The starting design was an 85-residue, three-helix minibinder directed at a DUF1330 domain-containing protein from Prochlorococcus.

Target sequence: MSTKGYWLKQAKIESTAQFIEYVKTVVPWLRSVGGTIIAKDVNQNSDLNEWDGGQLGVIVEFESKAAAQQAFNSSEFQEYIKYSGIENQLSLSIIG

Starting design: SPEIDAAIRENERKARAVSRAFMRLPRAIMSGEDPEGAIREAQRKRNELKMHAKGLLAMIERSGEPRYERTAAELRVLIFILSAN

Modelled complex:
């Protein structure tokens, strides 16, 4: 039985524009490198109708831990987090 | 609209349920205790939120009430994010 690898990702999102940028940029790229998004959490702060910011949680499944590590260390992802300005807003763990 | 306000509160409750199911996943995956079941449950909660959010958006749009305009915009973003797989 092969052991899957996973990203456990949490990002503090400061605007709806950051949500849209993530979906348009990161999600298709993840698919291209063998990542399958198996779970998402879009957690608002406490009040109704407040989407001006929040927490985006994503769990991505890869065929192995090595594949998950390779995707994380890739220039594509590392440049994305630097240029998007989310580097200090991102928590990511790799398990498997 | 009391109906829309109640649906907004229900959307919050479903969002919290998504978060709770999501937060159980790391432990289920690491322990190996039925991780596929935990994943299915989290996906079910996410799909329930998505469907509720779509219904709520439709209610708001039918109402034409400008006080829900920001809520509608935020629901469109939520639905977009939840649909991107």
């Amino acid at each position: 039985m092969s052991t899957k690898g996973y990203w456990l990702k949490q990002a503090k999102i400061e605007s709806t524009a950051q949500f849209i940028e993530y979906v348009k940029t990161v999600v298709p790229w993840l698919r291209s490198v063998g990542g399958t998004i198996i779970a998402k959490d879009v957690n608002q702060n406490s009040d109704l109708n407040e989407w001006d910011g929040g927490q985006l949680g994503v769990i991505v499944e890869f065929e192995s831990k090595a594949a998950a590590q390779q995707a994380f260390n890739s220039s594509e992802f590392q440049e994305y987090i630097k240029y998007s300005g989310i580097e200090n807003q991102l928590s990511l763990s790799i398990i498997g | 609209s009391p109906e829309i306000d109640a649906a907004i509160r229900e959307n919050e409750r479903k969002a919290r349920a998504v978060s709770r199911a999501f937060m159980r996943l790391p432990r289920a995956i690491m322990s190996g205790e039925d991780p596929e079941g935990a994943i299915r449950e989290a996906q079910r909660k996410r799909n329930e939120l998505k469907m509720h959010a779509k219904g709520l958006l439709a209610m708001i749009e039918r109402s034409g009430e400008p006080r829900y305009e920001r809520t509608a915009a935020e629901l469109r973003v939520l639905i977009f994010i939840l649909s991107a797989n």

All structures and binding outcomes described here were computed predictions, not measurements.

Binder helix 1 lay across the target's strands, with its Phe22 among target Ala39, Lys40, Asp41, Gly57, Val58 and Ile59. Helix 2 ran beside target Ile38 and Lys40. Helix 3 reached from the target loop at Asn49 to Trp51 toward a helical surface bearing target Phe19 and Val23. Each mutation was made in the binder and judged against the parent sequence, the best design up to that point.

## Phenylalanine 22 to methionine

The predicted effect of phenylalanine 22 to methionine was strongly unfavorable for binding. The ring had rested on the target's strands, and without it the binder could not be placed reliably. A flexible chain apparently could not replace that flat surface.

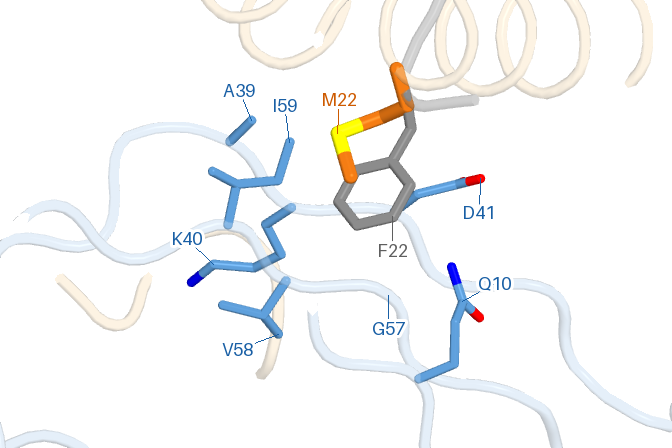
Phenylalanine 22 (gray) to methionine (orange), with target residues including Ala39, Asp41 and Ile59 in blue. Each close-up shows one of several predicted models, with close polar atoms joined by dashes; the text goes by what most predictions agree on, which may be fewer bonds.

## Valine 18 to histidine

Introducing valine 18 to histidine in helix 1 lowered predicted affinity. Valine had only grazed the target, whereas histidine hydrogen-bonded to target Asp41 and the Lys40 backbone. Contacts elsewhere with target Val42, Trp51 and Val58 were lost, suggesting that the larger ring shifted the binder.

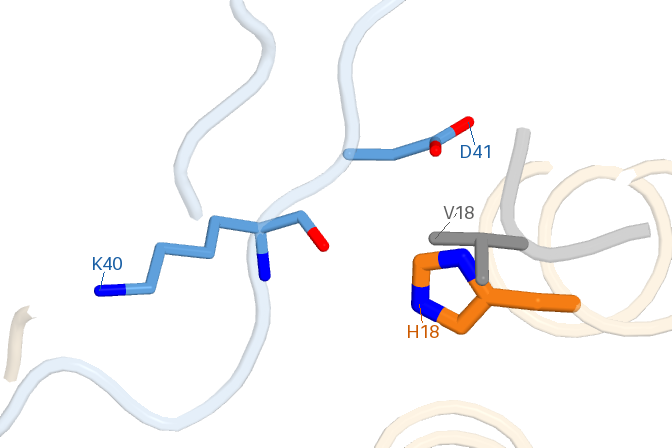
Valine 18 to histidine, with target Lys40 and Asp41.

## Glutamate 12 to tryptophan

The binder bearing glutamate 12 to tryptophan was predicted to bind about as well as the parent sequence. This helix 1 position had lacked a lasting partner, and the new contact with target Asn49 seemed too peripheral to matter.

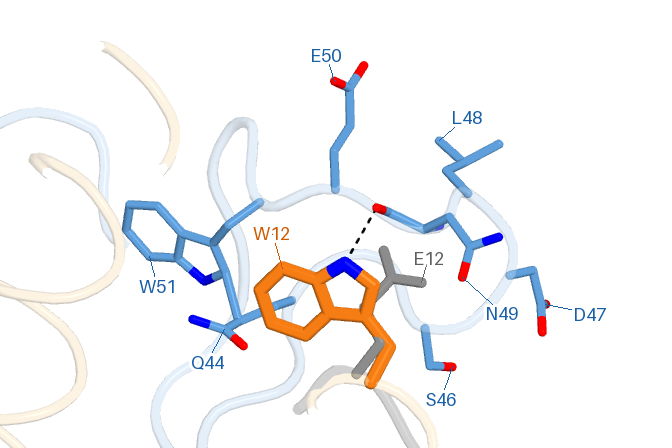
Glutamate 12 to tryptophan, with target Leu48, Asn49 and Glu50.

## Phenylalanine 22 to alanine

Phenylalanine 22 to alanine was classified by prediction as strongly affinity-reducing. As with methionine, no dependable binding arrangement emerged, probably because a methyl group left the strand surface uncovered.

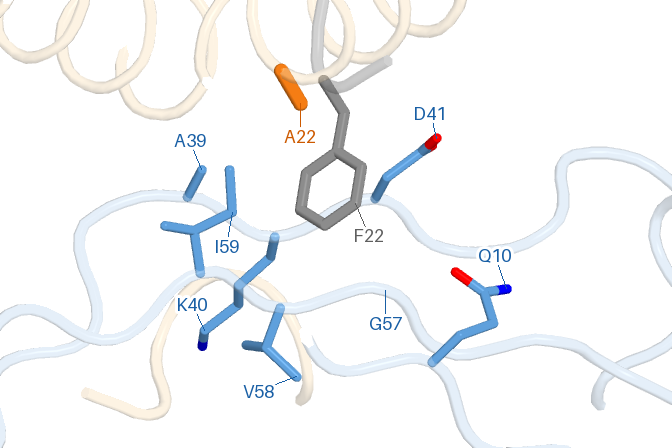
Phenylalanine 22 to alanine, with target Ala39, Gly57 and Ile59.

## Leucine 25 to proline, valine 77 to alanine

Together, leucine 25 to proline and valine 77 to alanine were highly unfavorable for modelled binding. Proline kept leucine's contact with target Ile59, while alanine in helix 3 nearly lost valine's contact with target Thr16. Proline may have strained helix 1, but neither mutation was tested alone.

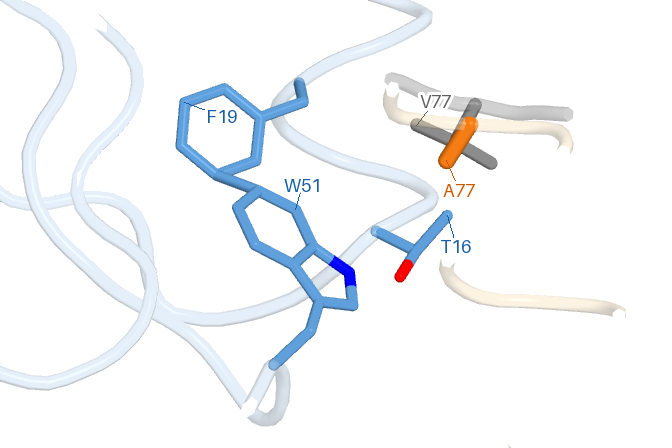
Valine 77 to alanine, with target Thr16, Phe19 and Trp51.

## Phenylalanine 22 to valine, alanine 84 to isoleucine

Introducing phenylalanine 22 to valine with alanine 84 to isoleucine sharply lowered predicted affinity. Of the ring's partners, valine retained only target Ala39 and Asp41. Isoleucine, in the binder's tail, added nonpolar contact with target Phe19, Val23 and Val27, which apparently could not compensate.

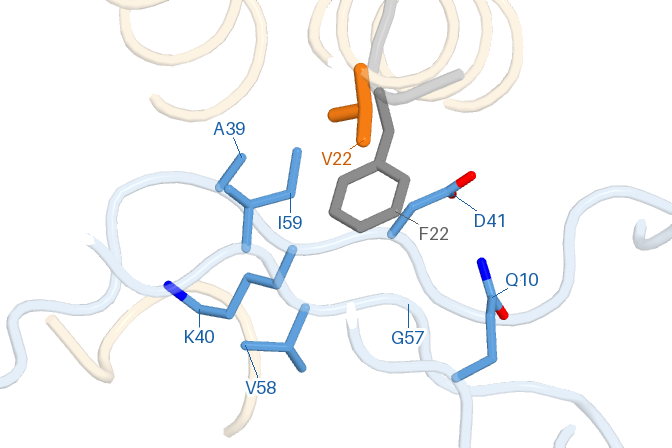
Phenylalanine 22 to valine, with target Ala39, Asp41 and Ile59.

## Asparagine 85 to phenylalanine

With asparagine 85 to phenylalanine, the binder was expected to hold the target about as well as the parent sequence. The terminal asparagine had hydrogen-bonded to target Arg31 and Lys40. Phenylalanine lay against target Val23, Val27, Ile37 and Lys40 and bonded to that lysine through the backbone, seemingly an even trade.

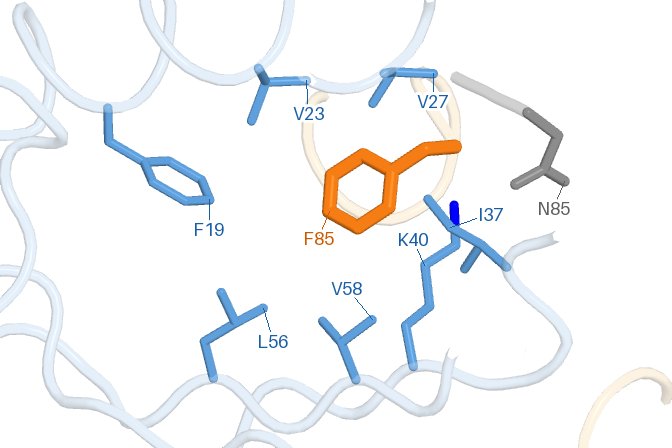
Asparagine 85 to phenylalanine, with target Val23, Val27, Ile37 and Lys40.

## Arginine 46 to glutamate

Arginine 46 to glutamate was computed to be strongly affinity-enhancing. Arginine in helix 2 had held a positive charge near target Lys40. Glutamate formed a salt bridge with that lysine, hydrogen-bonded to its backbone and touched target Ala39. Turning repulsion into attraction likely explained the gain, and this mutant became the parent sequence.

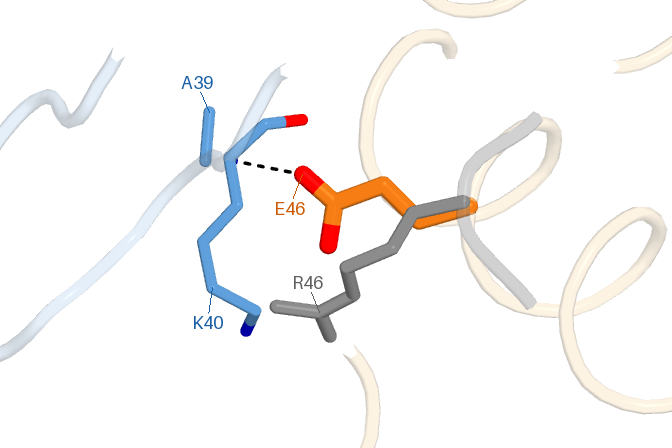
Arginine 46 to glutamate, with target Ala39 and Lys40.

## Arginine 70 to histidine, leucine 78 to alanine

The predicted effect of arginine 70 to histidine with leucine 78 to alanine was roughly neutral for binding. Histidine gave up arginine's contacts with target Asn49 and Glu50, and alanine lost leucine's contact with target Val42. These helix 3 interactions appeared dispensable.

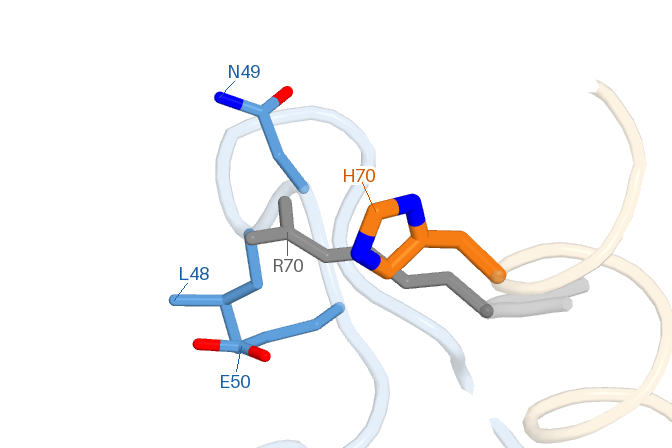
Arginine 70 to histidine, with target Leu48, Asn49 and Glu50.

## Glutamate 46 to arginine, leucine 82 to lysine

Introducing glutamate 46 to arginine and leucine 82 to lysine greatly lowered modelled affinity. The salt bridge to target Lys40 gave way to neighboring like charges, while binder position 82 only skimmed that lysine before and after. Given the earlier single mutant, the reversal at position 46 was probably the main cause.

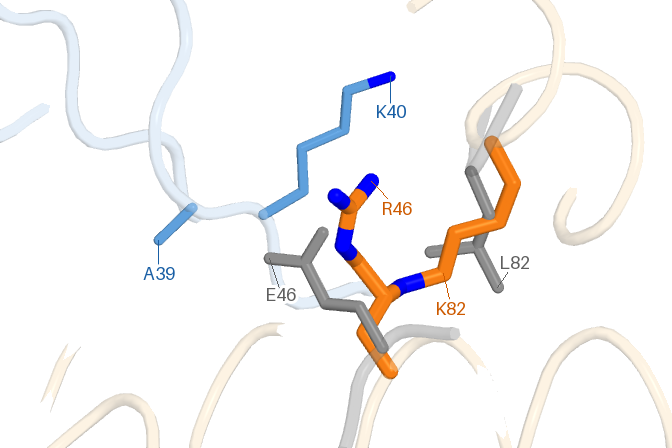
Glutamate 46 to arginine and leucine 82 to lysine, with target Ala39 and Lys40.

## Phenylalanine 22 to histidine, alanine 84 to glutamate

The binder bearing phenylalanine 22 to histidine and alanine 84 to glutamate was predicted to bind far worse than the parent sequence. Histidine kept phenylalanine's partners, and the new glutamate paired with target Arg31, but binder Glu46 lost its salt bridge. That loss or the more polar ring may have been responsible.

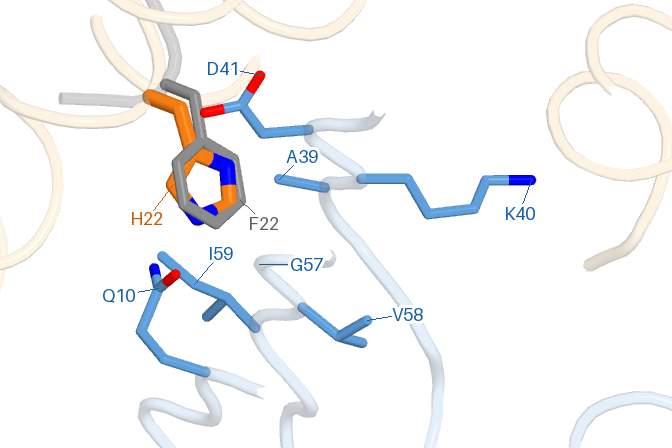
Phenylalanine 22 to histidine, with target Lys40, Val58 and Ile59.

## Phenylalanine 22 to isoleucine, leucine 82 to tyrosine

Phenylalanine 22 to isoleucine with leucine 82 to tyrosine was classed as strongly affinity-reducing in the prediction. Isoleucine fell short of target Gly57, Val58 and Ile59, and binder Glu46 again lost its salt bridge. Tyrosine's new hydrogen bonds to the target backbone at Lys40 and Val42 were apparently insufficient.

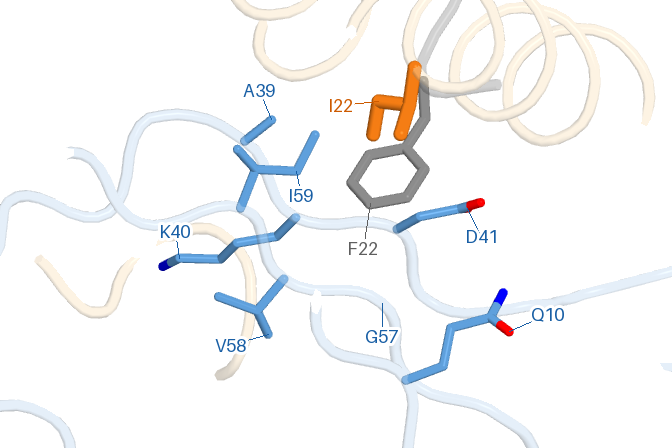
Phenylalanine 22 to isoleucine, with target Gly57, Val58 and Ile59.

## Leucine 78 to glutamate

Leucine 78 to glutamate was approximately neutral for computed binding. Leucine had leaned on target Val42, whereas glutamate merely brushed target Gln44. As with alanine here, the lost contact seemed to cost little.

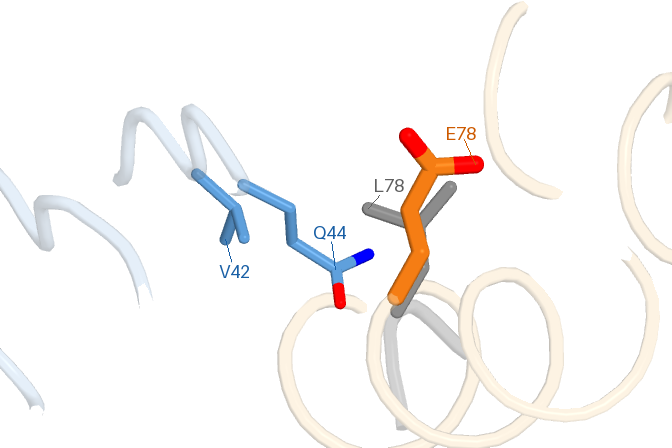
Leucine 78 to glutamate, with target Val42 and Gln44.

## Isoleucine 39 to methionine

Introducing isoleucine 39 to methionine in helix 2 left predicted affinity about the same. Methionine stayed against target Ile38 and also reached target Tyr6, while binder Glu46 lost touch with target Ala39. These small changes may have cancelled.

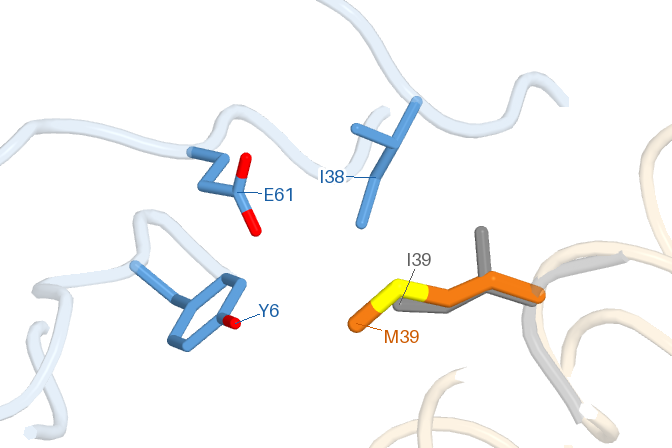
Isoleucine 39 to methionine, with target Tyr6, Ile38 and Glu61.

## Glutamate 74 to glycine

The binder bearing glutamate 74 to glycine was predicted to bind better than the parent sequence, and replaced it. Glutamate had rested against target Trp51 and made a backbone hydrogen bond with target Gln44. Glycine made one with target Trp51 instead, while binder Leu78 met that tryptophan and binder Thr71 bonded to target Asn49. Removing the side chain plausibly let helix 3 settle against this loop.

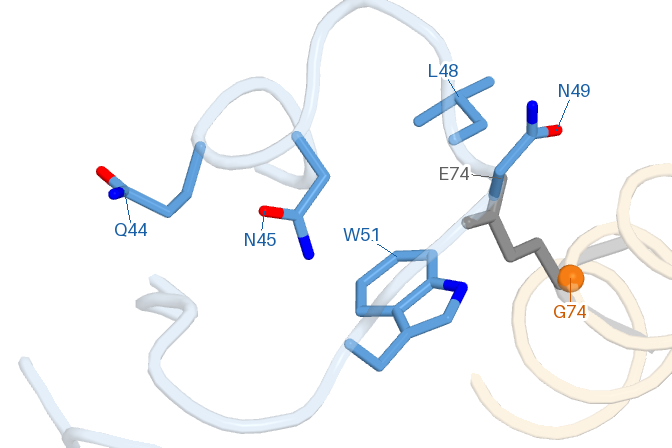
Glutamate 74 to glycine, with target Gln44, Asn49 and Trp51.

## Valine 18 to asparagine, proline 26 to lysine

Valine 18 to asparagine with proline 26 to lysine was computed to be affinity-enhancing, and both were kept. Asparagine turned a glancing contact with target Lys40 into a hydrogen bond to its backbone, although the unfavorable histidine had done so too. Lysine exchanged proline's contact with target Leu8 for a hydrogen bond to target Gln10. Removing proline may also have steadied helix 1, but the contributions were not separated.

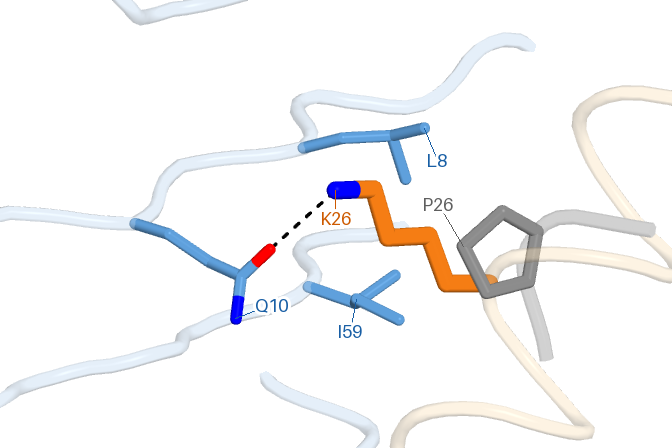
Proline 26 to lysine, with target Leu8, Gln10 and Ile59.

## Asparagine 85 to aspartate

The expected effect of asparagine 85 to aspartate was essentially neutral for binding. The backbone hydrogen bond with target Arg31 persisted, while the bond to target Lys40 disappeared and no salt bridge replaced it. The binder's terminus again appeared tolerant.

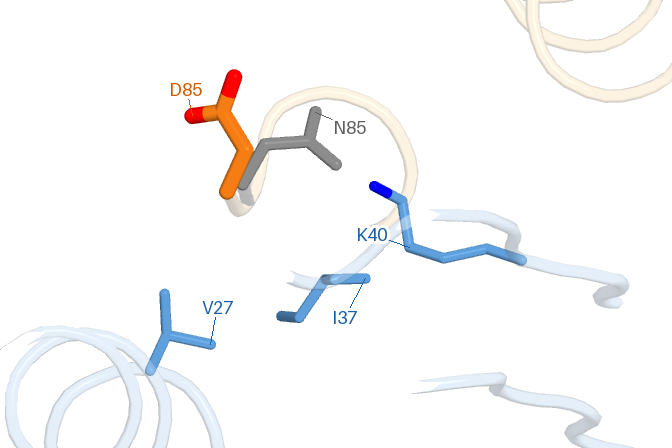
Asparagine 85 to aspartate, with target Val27, Ile37 and Lys40.

## Final design and target preferences

The best design combined valine 18 to asparagine, proline 26 to lysine, arginine 46 to glutamate and glutamate 74 to glycine. It was predicted to bind far better than the starting design, with a confidently modelled interface.

Final design: SPEIDAAIRENERKARANSRAFMRLKRAIMSGEDPEGAIREAQRKENELKMHAKGLLAMIERSGEPRYERTAAGLRVLIFILSAN

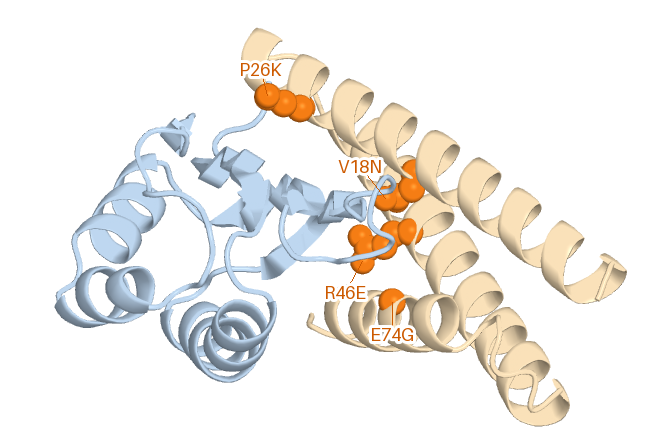
The final complex, with the target in pale blue, the binder in pale orange and side chains differing from the start as orange spheres.

The predictions favored phenylalanine at binder position 22 to cover the target's strands, and glutamate at 46 to complement target Lys40. They also favored glycine at 74 beside the target's Trp51 loop and, as a pair, the hydrogen-bonding asparagine at 18 and lysine at 26. Nonpolar binder residues Leu25, Ile29, Val77, Phe80 and Ile81 supplied the surrounding contact, while binder positions 12, 39, 70, 78 and 85 tolerated the substitutions tried without benefit.

The predictions disfavored arginine at binder position 46, histidine at 18, proline at 25 combined with alanine at 77, and every mutant lacking binder Phe22, even those that gained contacts elsewhere.